Scientist: What is the target, and where does the antibody sit on it?

Colleague: It is a DUF4440 domain-containing protein from Thiotrichales. The site spans an acidic helix and a stretch of strand, loop and helix mixing hydrophobic and basic residues. All structures and binding changes here are computed predictions, not measurements.

Scientist: The target sequence is: MKLIKVFALFLVLHGSAWAGAHFYLSQNKPEVLVVVDTSYAMKTKFSEVSDWIDDFESGSRYKTVVIGTDKALLGELSKLKAQSVIFRTAFGRMTDASLDRYAKYPAKERILLSDGTVKSKGWKVISF

The starting antibody Fv is: VH: QVQLQQSGAEVMKPGASVKISCKGTGYTKTISLMEWVKQRPGHGLERIGEILEDYDVKNYNEKFRGKATFTADKSSKTAYMQLSSLTSEDSAVYYCARLEIQKSGLDYWGQGTSVTVSS VL: DVLMTQTPLSLPVSLGDQASISCRSSQSVSKSKGNSDLEWYLQKPGQSPKLLIYKVSNRASGVPDRFSGSGSGTDFTLKISRVEAEDLGVYYCFQQRLLKGTFGGGTKLEIK

A model of the two together, with the target as the first chain:
């Protein structure tokens, strides 16, 4: 009897903590800005970049992923119904100047998907 | 509520140019992409290309590079496609179609513009 | 370039029949998670095309649940569980995973 009550309390406490954590994180999602290099040098890598974006989205349940390119801010990734649009406006040129358009965008995390030739402070570069 | 109204049918001589308009009404404020599509009898639908209107970024199907030219007038919410050096192969119905990037695919289509090239 | 091959070219049916339309691509249009930016459009006689299905299996707004899409990789299928008169016309698949969005050649659904 005492062990059953202790075990039941353990399950309730862990379930309640998980539910509370889930609710809080679902209401307070920080934004992650992901910028895609759509330059010609990246042409052979677009399918790999697309796969990376999908994998990242699936692991980002408690984050809002926002997509931009070297040319344009496209918006929230989860709201893009035709995700191919990221690559249909190719080709551009990824430079430090291209990244400067995002300097004022309020994001917790900044990720650049590129070939590694551009590096900028404040950006996590994923090379392809 | 989004509606696309295309310009009327055109009968053209070989070698001429034609400019087709696609005027939109009822847009929500979203980033949008305007597709252009060709339909010849017996050939089905064929993508010509698209323009990302807010940034004037264009992407052409290689088959139509040099044949089609996209422009847009943001103030009138009108997209244009010019077809140059017309031949009988250009005789078709041409559609504009709008993709609002944060919605489902090509949700809104114009009524089509018939272009007939005859000598 | 990705070639999209639809079969059959013409599909005669009786009203109430089930119909199945195949779309095959020359290379995979699926992402690593198996999802694909593959769409289905219906063009009724005298009308512009209309979106039916996006991302393989999602029905567009206002599309009846008798329409279903499935498939992955290179092979995709549109099924109509009970054909109605309003379903007649030409069906097109469209892939847009790669830079060059490509339509299939079309399948005409018509009454026997």
């Amino acid at each position: 009897m005492k062990l059953i009550k202790v075990f039941a309390l353990f399950l309730v406490l862990h379930g309640s903590a998980w539910a509370g954590a889930h609710f809080y994180l679902s209401q307070n999602k920080p934004e992650v800005l992901v910028v895609v290099d759509t330059s010609y040098a990246m042409k052979t890598k677009f399918s790999e970049v697309s796969d990376w974006i999908d994998d990242f989205e699936s692991g980002s349940r408690y984050k809002t992923v926002v997509i931009g390119t070297d040319k344009a801010l496209l918006g929230e990734l989860s709201k893009l119904k035709a995700q191919s649009v990221i690559f249909r406006t190719a080709f551009g040129r990824m430079t430090d100047a291209s990244l400067d358009r995002y300097a004022k965008y309020p994001a917790k995390e900044r990720i650049l998907l590129s070939d590694g030739t551009v590096k900028s402070k404040g950006w996590k570069v994923i090379s392809f | 509520q989004v509606q696309l109204q295309q310009s009327g049918a055109e009968v053209m001589k070989p070698g001429a140019s034609v400019k087709i308009s696609c005027k939109g009404t009822g847009y929500t404020k979203t980033i949008s992409l305007m597709e252009w599509v060709k339909q010849r009898p017996g050939h089905g639908l064929e993508r010509i290309g698209e323009i990302l209107e807010d940034y004037d970024v264009k992407n052409y199907n290689e088959k139509f590079r040099g044949k089609a030219t996209f422009t847009a007038d943001k103030s009138s919410k009108t997209a244009y496609m010019q077809l140059s050096s017309l031949t009988s192969e250009d005789s078709a119905v041409y559609y504009c179609a709008r993709l609002e990037i944060q919605k489902s695919g090509l949700d809104y289509w114009g009524q089509g513009t018939s272009v007939t090239v005859s000598s | 370039d990705v070639l999209m091959t639809q079969t059959p070219l013409s599909l005669p049916v009786s009203l109430g029949d089930q119909a199945s339309i195949s779309c095959r691509s020359s290379q995979s249009v699926s992402k690593s998670k198996g999802n694909s930016d593959l769409e289905w459009y219906l063009q009724k006689p005298g009308q512009s095309p209309k979106l039916l299905i996006y991302k393989v299996s999602n029905r567009a707004s206002g599309v009846p649940d008798r329409f279903s899409g499935s498939g992955s990789g290179t092979d995709f299928t549109l099924k109509i569980s009970r054909v109605e008169a309003e379903d007649l016309g030409v069906y097109y698949c469209f892939q847009q995973r790669l830079l060059k969005g490509t339509f299939g050649g079309g399948t005409k659904l018509e009454i026997k």

Colleague: Numbering runs sequentially along each chain. I call antibody residues heavy or light; residues without a chain name are the target's. Each step is compared with the best design so far.

Scientist: In what direction, if any, would heavy Q102→V move binding?

Colleague: Probably downward, by the prediction. In CDR-H3, the glutamine hydrogen-bonds to the backbone of L74. Valine is shorter and its side chain cannot make that bond, so it may fail to reach the target. The variant has no reliable pose to confirm this, and the glutamine stays.

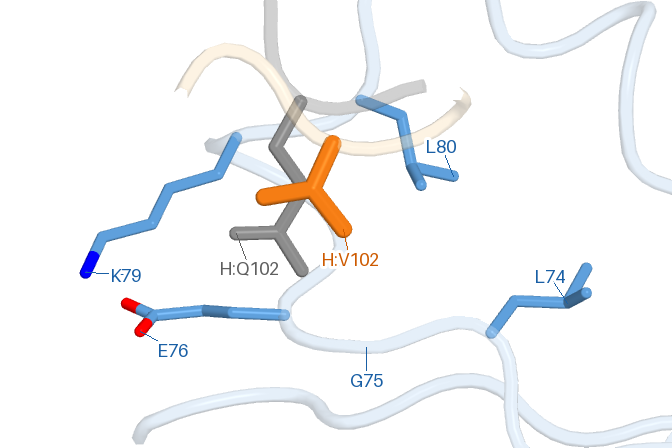
Heavy Q102→V near target L74, G75 and K79, with the old side chain gray, the new one orange and target residues blue. These views use one predicted model apiece and draw its polar contacts as dashes; some don't hold up in repeat predictions, and the text doesn't count them.

Scientist: Is the binder improved by light D37→N?

Colleague: It appears not; predicted binding worsens. This CDR-L1 aspartate hydrogen-bonds to the backbone of S84. Asparagine keeps the size but loses the charge, which may make it a poorer acceptor there. Its own contacts are uncertain, and the mutation is dropped.

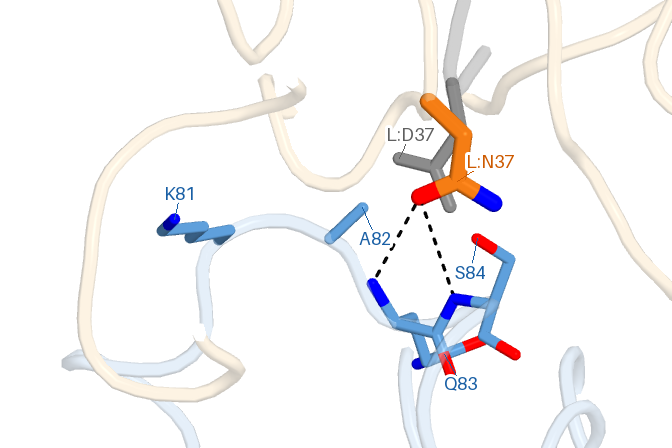
Light D37→N beside target A82, Q83 and S84.

Scientist: How does heavy L52→D alter the interaction?

Colleague: The modelled interaction is diminished. The leucine, in CDR-H2, rests against T89. The variant cannot be placed with confidence, but I suspect aspartate gives up nonpolar contact and puts a charge where water has limited access. Leucine remains.

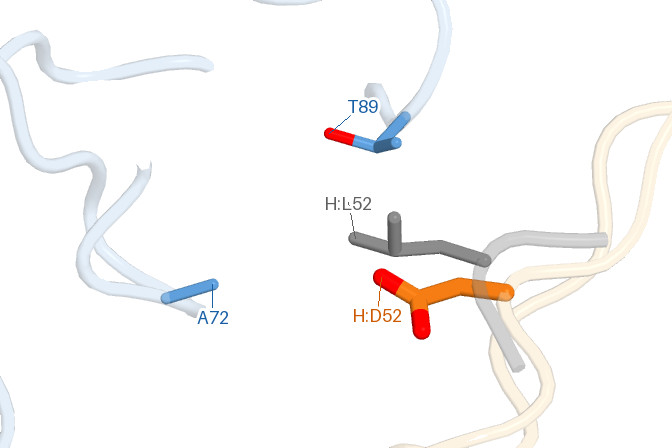
Heavy L52→D laid onto the earlier design's pose, with target A72 and T89.

Scientist: Which way, if at all, would heavy I101→Y move binding?

Colleague: Downward, as computed. This CDR-H3 isoleucine lies against V85, a natural pairing of aliphatic side chains. Tyrosine's large ring and hydroxyl may not fit that spot, though there is no dependable structure to show it. Isoleucine is retained.

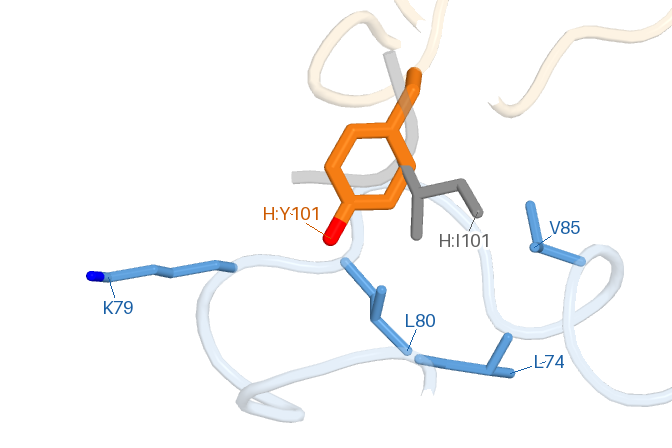
Heavy I101→Y among target L74, K79, L80 and V85.

Scientist: Does heavy E50→K improve the binder?

Colleague: It seems not; binding is expected to weaken. The CDR-H2 glutamate sits against R88, which also forms a salt bridge with heavy E35. The lysine's position is unresolved, but a positive charge would plausibly repel that arginine. The glutamate stays.

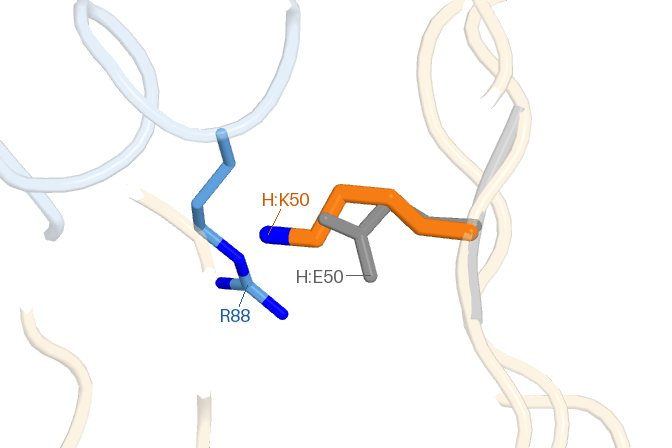
Heavy E50→K laid onto the earlier design's pose, with target R88.

Scientist: Tell me how light K31→N alters the interaction.

Colleague: The predicted interaction is enhanced. The CDR-L1 lysine forms a salt bridge with D54 and a hydrogen bond with Q83, whereas asparagine simply hydrogen-bonds to D54. Elsewhere, light D37 gains a hydrogen bond to the Q83 backbone, heavy Q102 meets G75, and light L99 loses F91. The shorter side chain may let the loop settle in a way that outweighs the salt bridge. This becomes the best design so far.

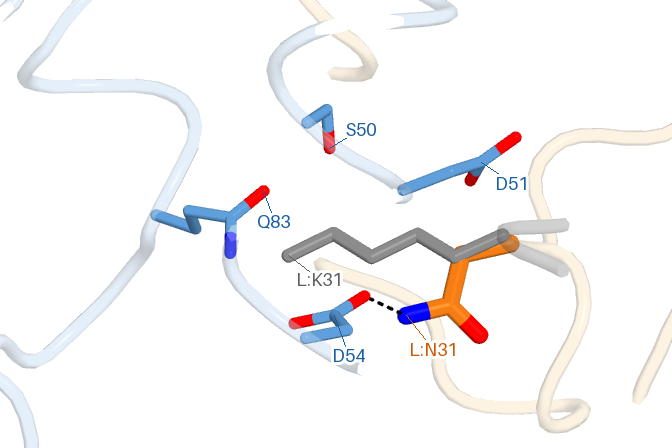
Light K31→N near target D51, D54 and Q83.

Scientist: In what direction, if any, would heavy Q102→M move binding?

Colleague: Upward, in the prediction. Methionine gives up the hydrogen bond to the L74 backbone, keeps the contact with G75, and also lies along K79 and L80. So that bond is dispensable. Since valine probably hurts, I infer that reach and flexibility matter here, beyond simply being nonpolar. The methionine is carried forward.

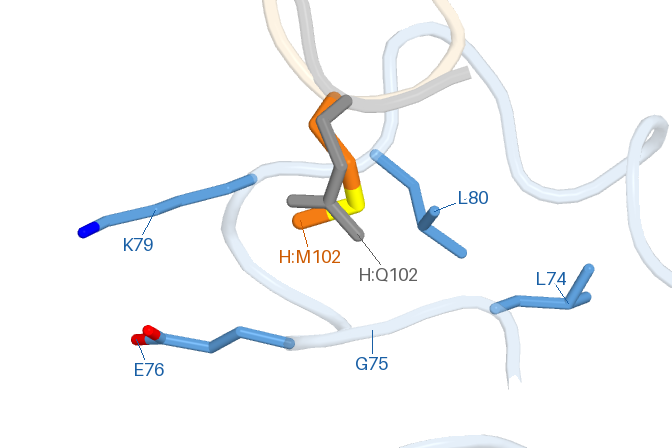
Heavy Q102→M with target L74, G75, K79 and L80.

Scientist: Is the binder improved by heavy L99→Y?

Colleague: It appears so; computed binding strengthens. The CDR-H3 leucine has no consistent contact with the target, while tyrosine reaches K81. An aromatic ring can lie against the hydrocarbon part of a lysine, which may explain the gain. Light K33 also picks up contact with D54, while light D37 loses its bond to the S84 backbone. The tyrosine is kept.

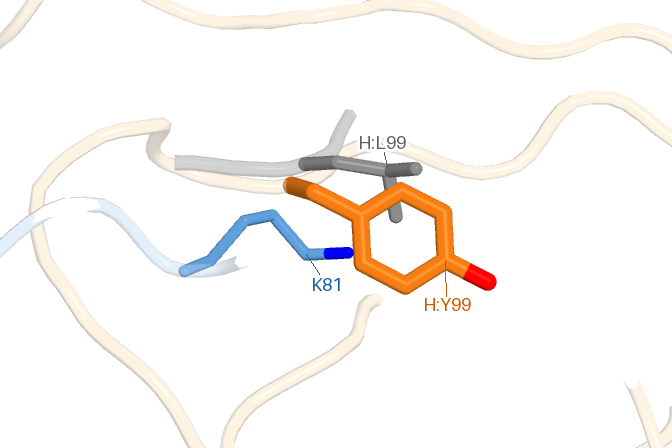
Heavy L99→Y beside target K81.

Scientist: What does heavy V57→T do to the interaction?

Colleague: It is predicted to diminish it. At this CDR-H2 position both residues touch K71 and T89, and the only contact lost is elsewhere, between light K33 and D54. The contacts don't clearly explain the result, though replacing a methyl with a hydroxyl may be costly when it finds no hydrogen-bond partner. Valine stays.

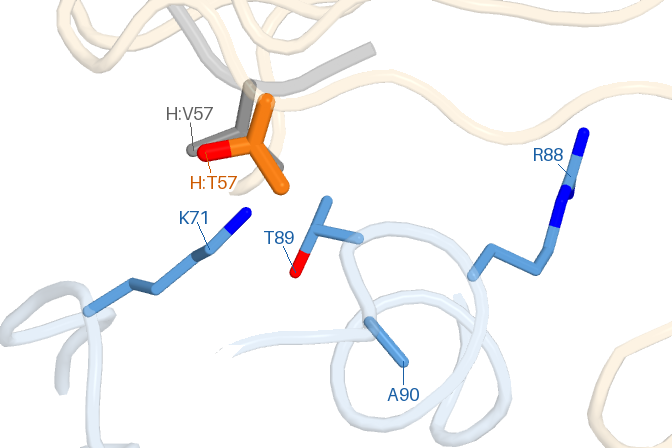
Heavy V57→T near target K71, R88, T89 and A90.

Scientist: Which way, if any, would heavy K103→E shift binding?

Colleague: Upward, as modelled. The CDR-H3 lysine only grazes K79 and K81, which share its charge. Glutamate settles against K79, and their backbones hydrogen-bond. No salt bridge appears, so relief of repulsion may be what lets the loop approach.

Other contacts shift too. Heavy L33 gains R88, and heavy L52 gains K71 and T89. Heavy Y55 loses a hydrogen bond to the L73 backbone, heavy V57 loses T89, and heavy M102 loses G75. The mutation joins the best design so far.

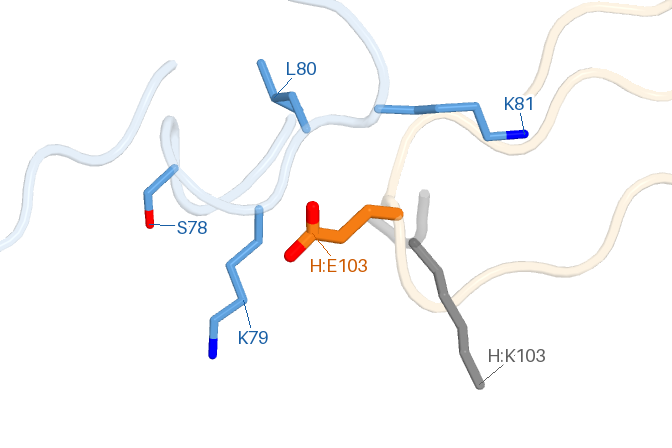
Heavy K103→E alongside target S78, K79, L80 and K81.

Scientist: Does heavy I31→F make a better binder?

Colleague: It appears not; predicted binding is about the same. The CDR-H1 isoleucine touches L74, and phenylalanine extends that to A72 and T89. Touching more of the target evidently need not bring a benefit, and isoleucine remains.

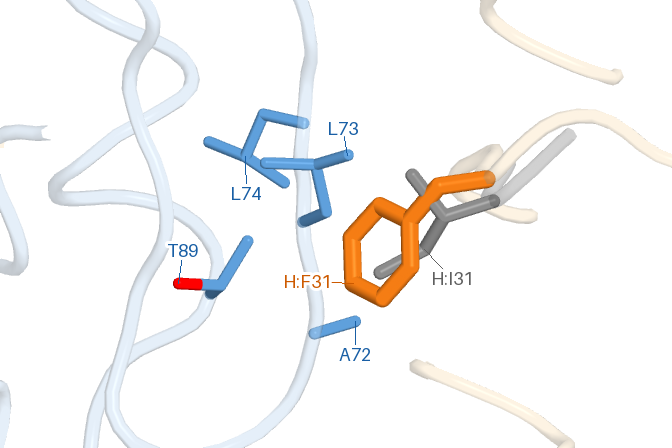
Heavy I31→F with target A72, L74 and T89.

Scientist: How does light N35→H alter the interaction?

Colleague: It leaves the computed interaction essentially unaltered. This CDR-L1 asparagine has no lasting contact, and histidine merely brushes D54, although heavy M102 regains G75. The position seems peripheral, and the mutation is not kept.

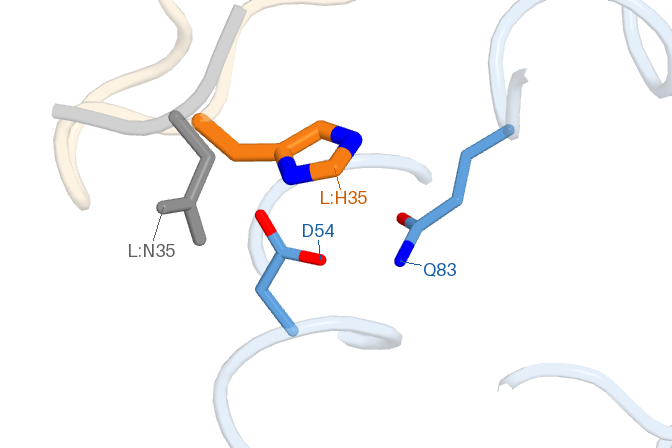
Light N35→H near target D54 and Q83.

Scientist: In what direction, if any, would heavy Y55→H move binding?

Colleague: Neither; the prediction stays about level. The CDR-H2 tyrosine covers K71 and A72. Histidine keeps only A72, and heavy L52 also loses K71. Those particular contacts with K71 may contribute little. With nothing gained, tyrosine stays.

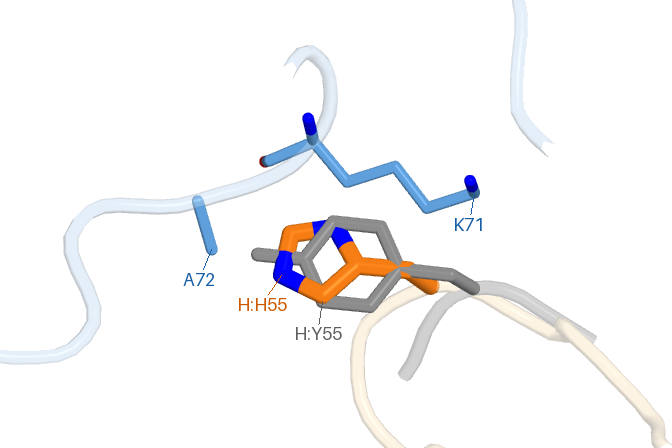
Heavy Y55→H beside target K71 and A72.

Scientist: Is the binder improved by heavy I101→T?

Colleague: It appears not; predicted binding is far worse. In the best design so far, isoleucine nestles against L74 and V85 while its backbone hydrogen-bonds with that of K81. The threonine variant has no trustworthy pose. It keeps the branched shape but is smaller and polar, so it may leave that hydrophobic patch poorly covered. Together with the tyrosine result, this suggests a need for both aliphatic character and a close fit. Isoleucine is retained.

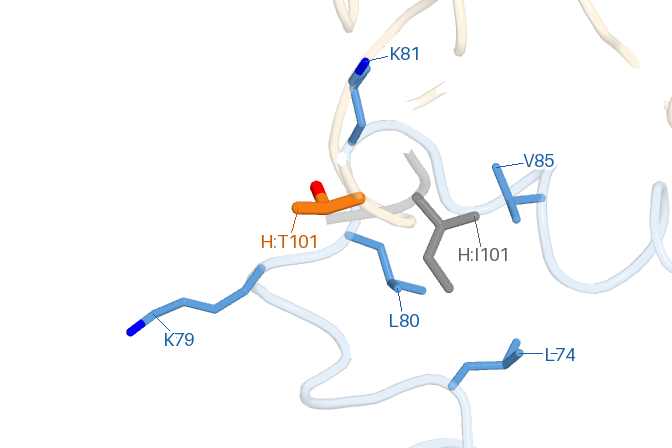
Heavy I101→T laid onto the earlier design's pose, with target L74, K81 and V85.

Scientist: Tell me what light D37→E does to the interaction.

Colleague: The modelled interaction is diminished. By now the aspartate lies against A82, Q83 and S84, hydrogen-bonding to the Q83 and S84 backbones and to the S84 side chain. Glutamate keeps all of that. Heavy M102 gains G75 and L80, heavy R47 is no longer close to the like-charged R88, and light Q96 stops resting on S84. These changes don't readily explain the decline, though the extra length may strain the fit around S84. Aspartate stays.

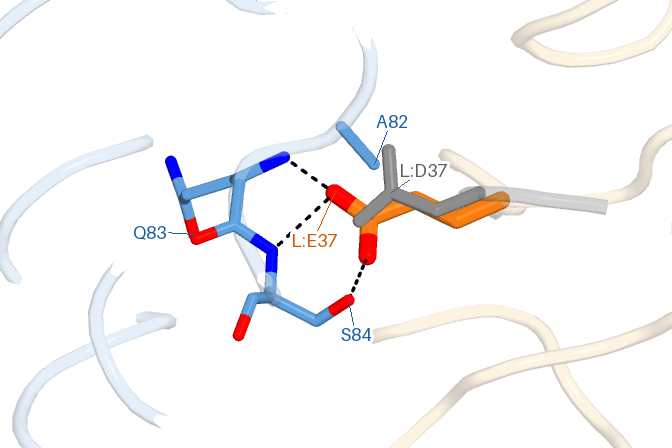
Light D37→E with target A82, Q83 and S84.

Scientist: Which way, if at all, would light D37→Q move binding?

Colleague: Downward, by the prediction. Glutamine still touches A82, Q83 and S84 and bonds to the Q83 backbone, but the hydrogen bonds to S84 disappear. Light Q96 also loses S84. Heavy I101 gains L80 and heavy M102 gains G75 and L80, apparently without compensating. Since asparagine, glutamate and glutamine all fall short, the position seems to need both aspartate's charge and its short length. The mutation is dropped.

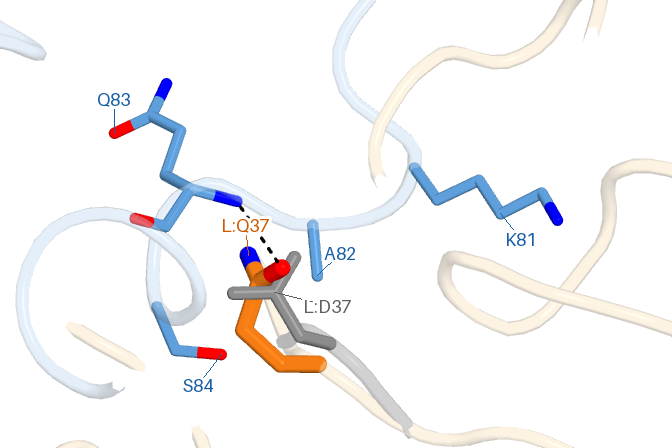
Light D37→Q near target K81, A82, Q83 and S84.

Scientist: Which design is best overall?

Colleague: The one carrying light K31→N + heavy Q102→M + heavy L99→Y + heavy K103→E. It is predicted to bind far better than the start, and its interface is modelled with confidence.

Its sequence is: VH: QVQLQQSGAEVMKPGASVKISCKGTGYTKTISLMEWVKQRPGHGLERIGEILEDYDVKNYNEKFRGKATFTADKSSKTAYMQLSSLTSEDSAVYYCARYEIMESGLDYWGQGTSVTVSS VL: DVLMTQTPLSLPVSLGDQASISCRSSQSVSNSKGNSDLEWYLQKPGQSPKLLIYKVSNRASGVPDRFSGSGSGTDFTLKISRVEAEDLGVYYCFQQRLLKGTFGGGTKLEIK

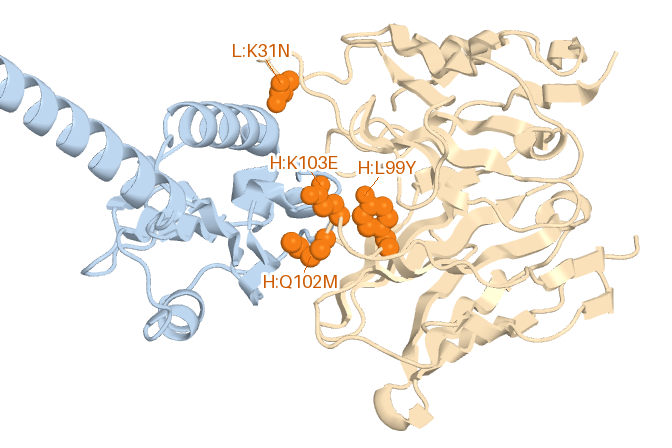
The whole final complex, with the target pale blue, the binder pale orange and side chains that differ from the start as orange spheres.

Scientist: So what does this target want from a binder?

Colleague: The predictions favor a CDR-H3 that follows the backbone from K79 to K81 and covers the nearby hydrophobic patch. That means isoleucine at heavy 101 against L74 and V85, an aromatic ring at heavy 99 against K81, a long, flexible nonpolar side chain at heavy 102, and glutamate rather than lysine at heavy 103.

They also favor acidic partners for R88, with heavy E35 and E50 both forming salt bridges in the final design, though the former is never varied. Heavy 52 and 57 do best as nonpolar residues near K71 and T89. On the light chain, they favor aspartate at 37 against Q83 and S84, and a short, neutral hydrogen-bonding residue at 31 facing D54. The alternatives tried at heavy 31, heavy 55 and light 35 make little difference.

The predictions argue against positive charge at heavy 50 or 103, polar replacements at heavy 52 or 57, a bulky ring or small polar residue at heavy 101, and lengthening or neutralizing light D37.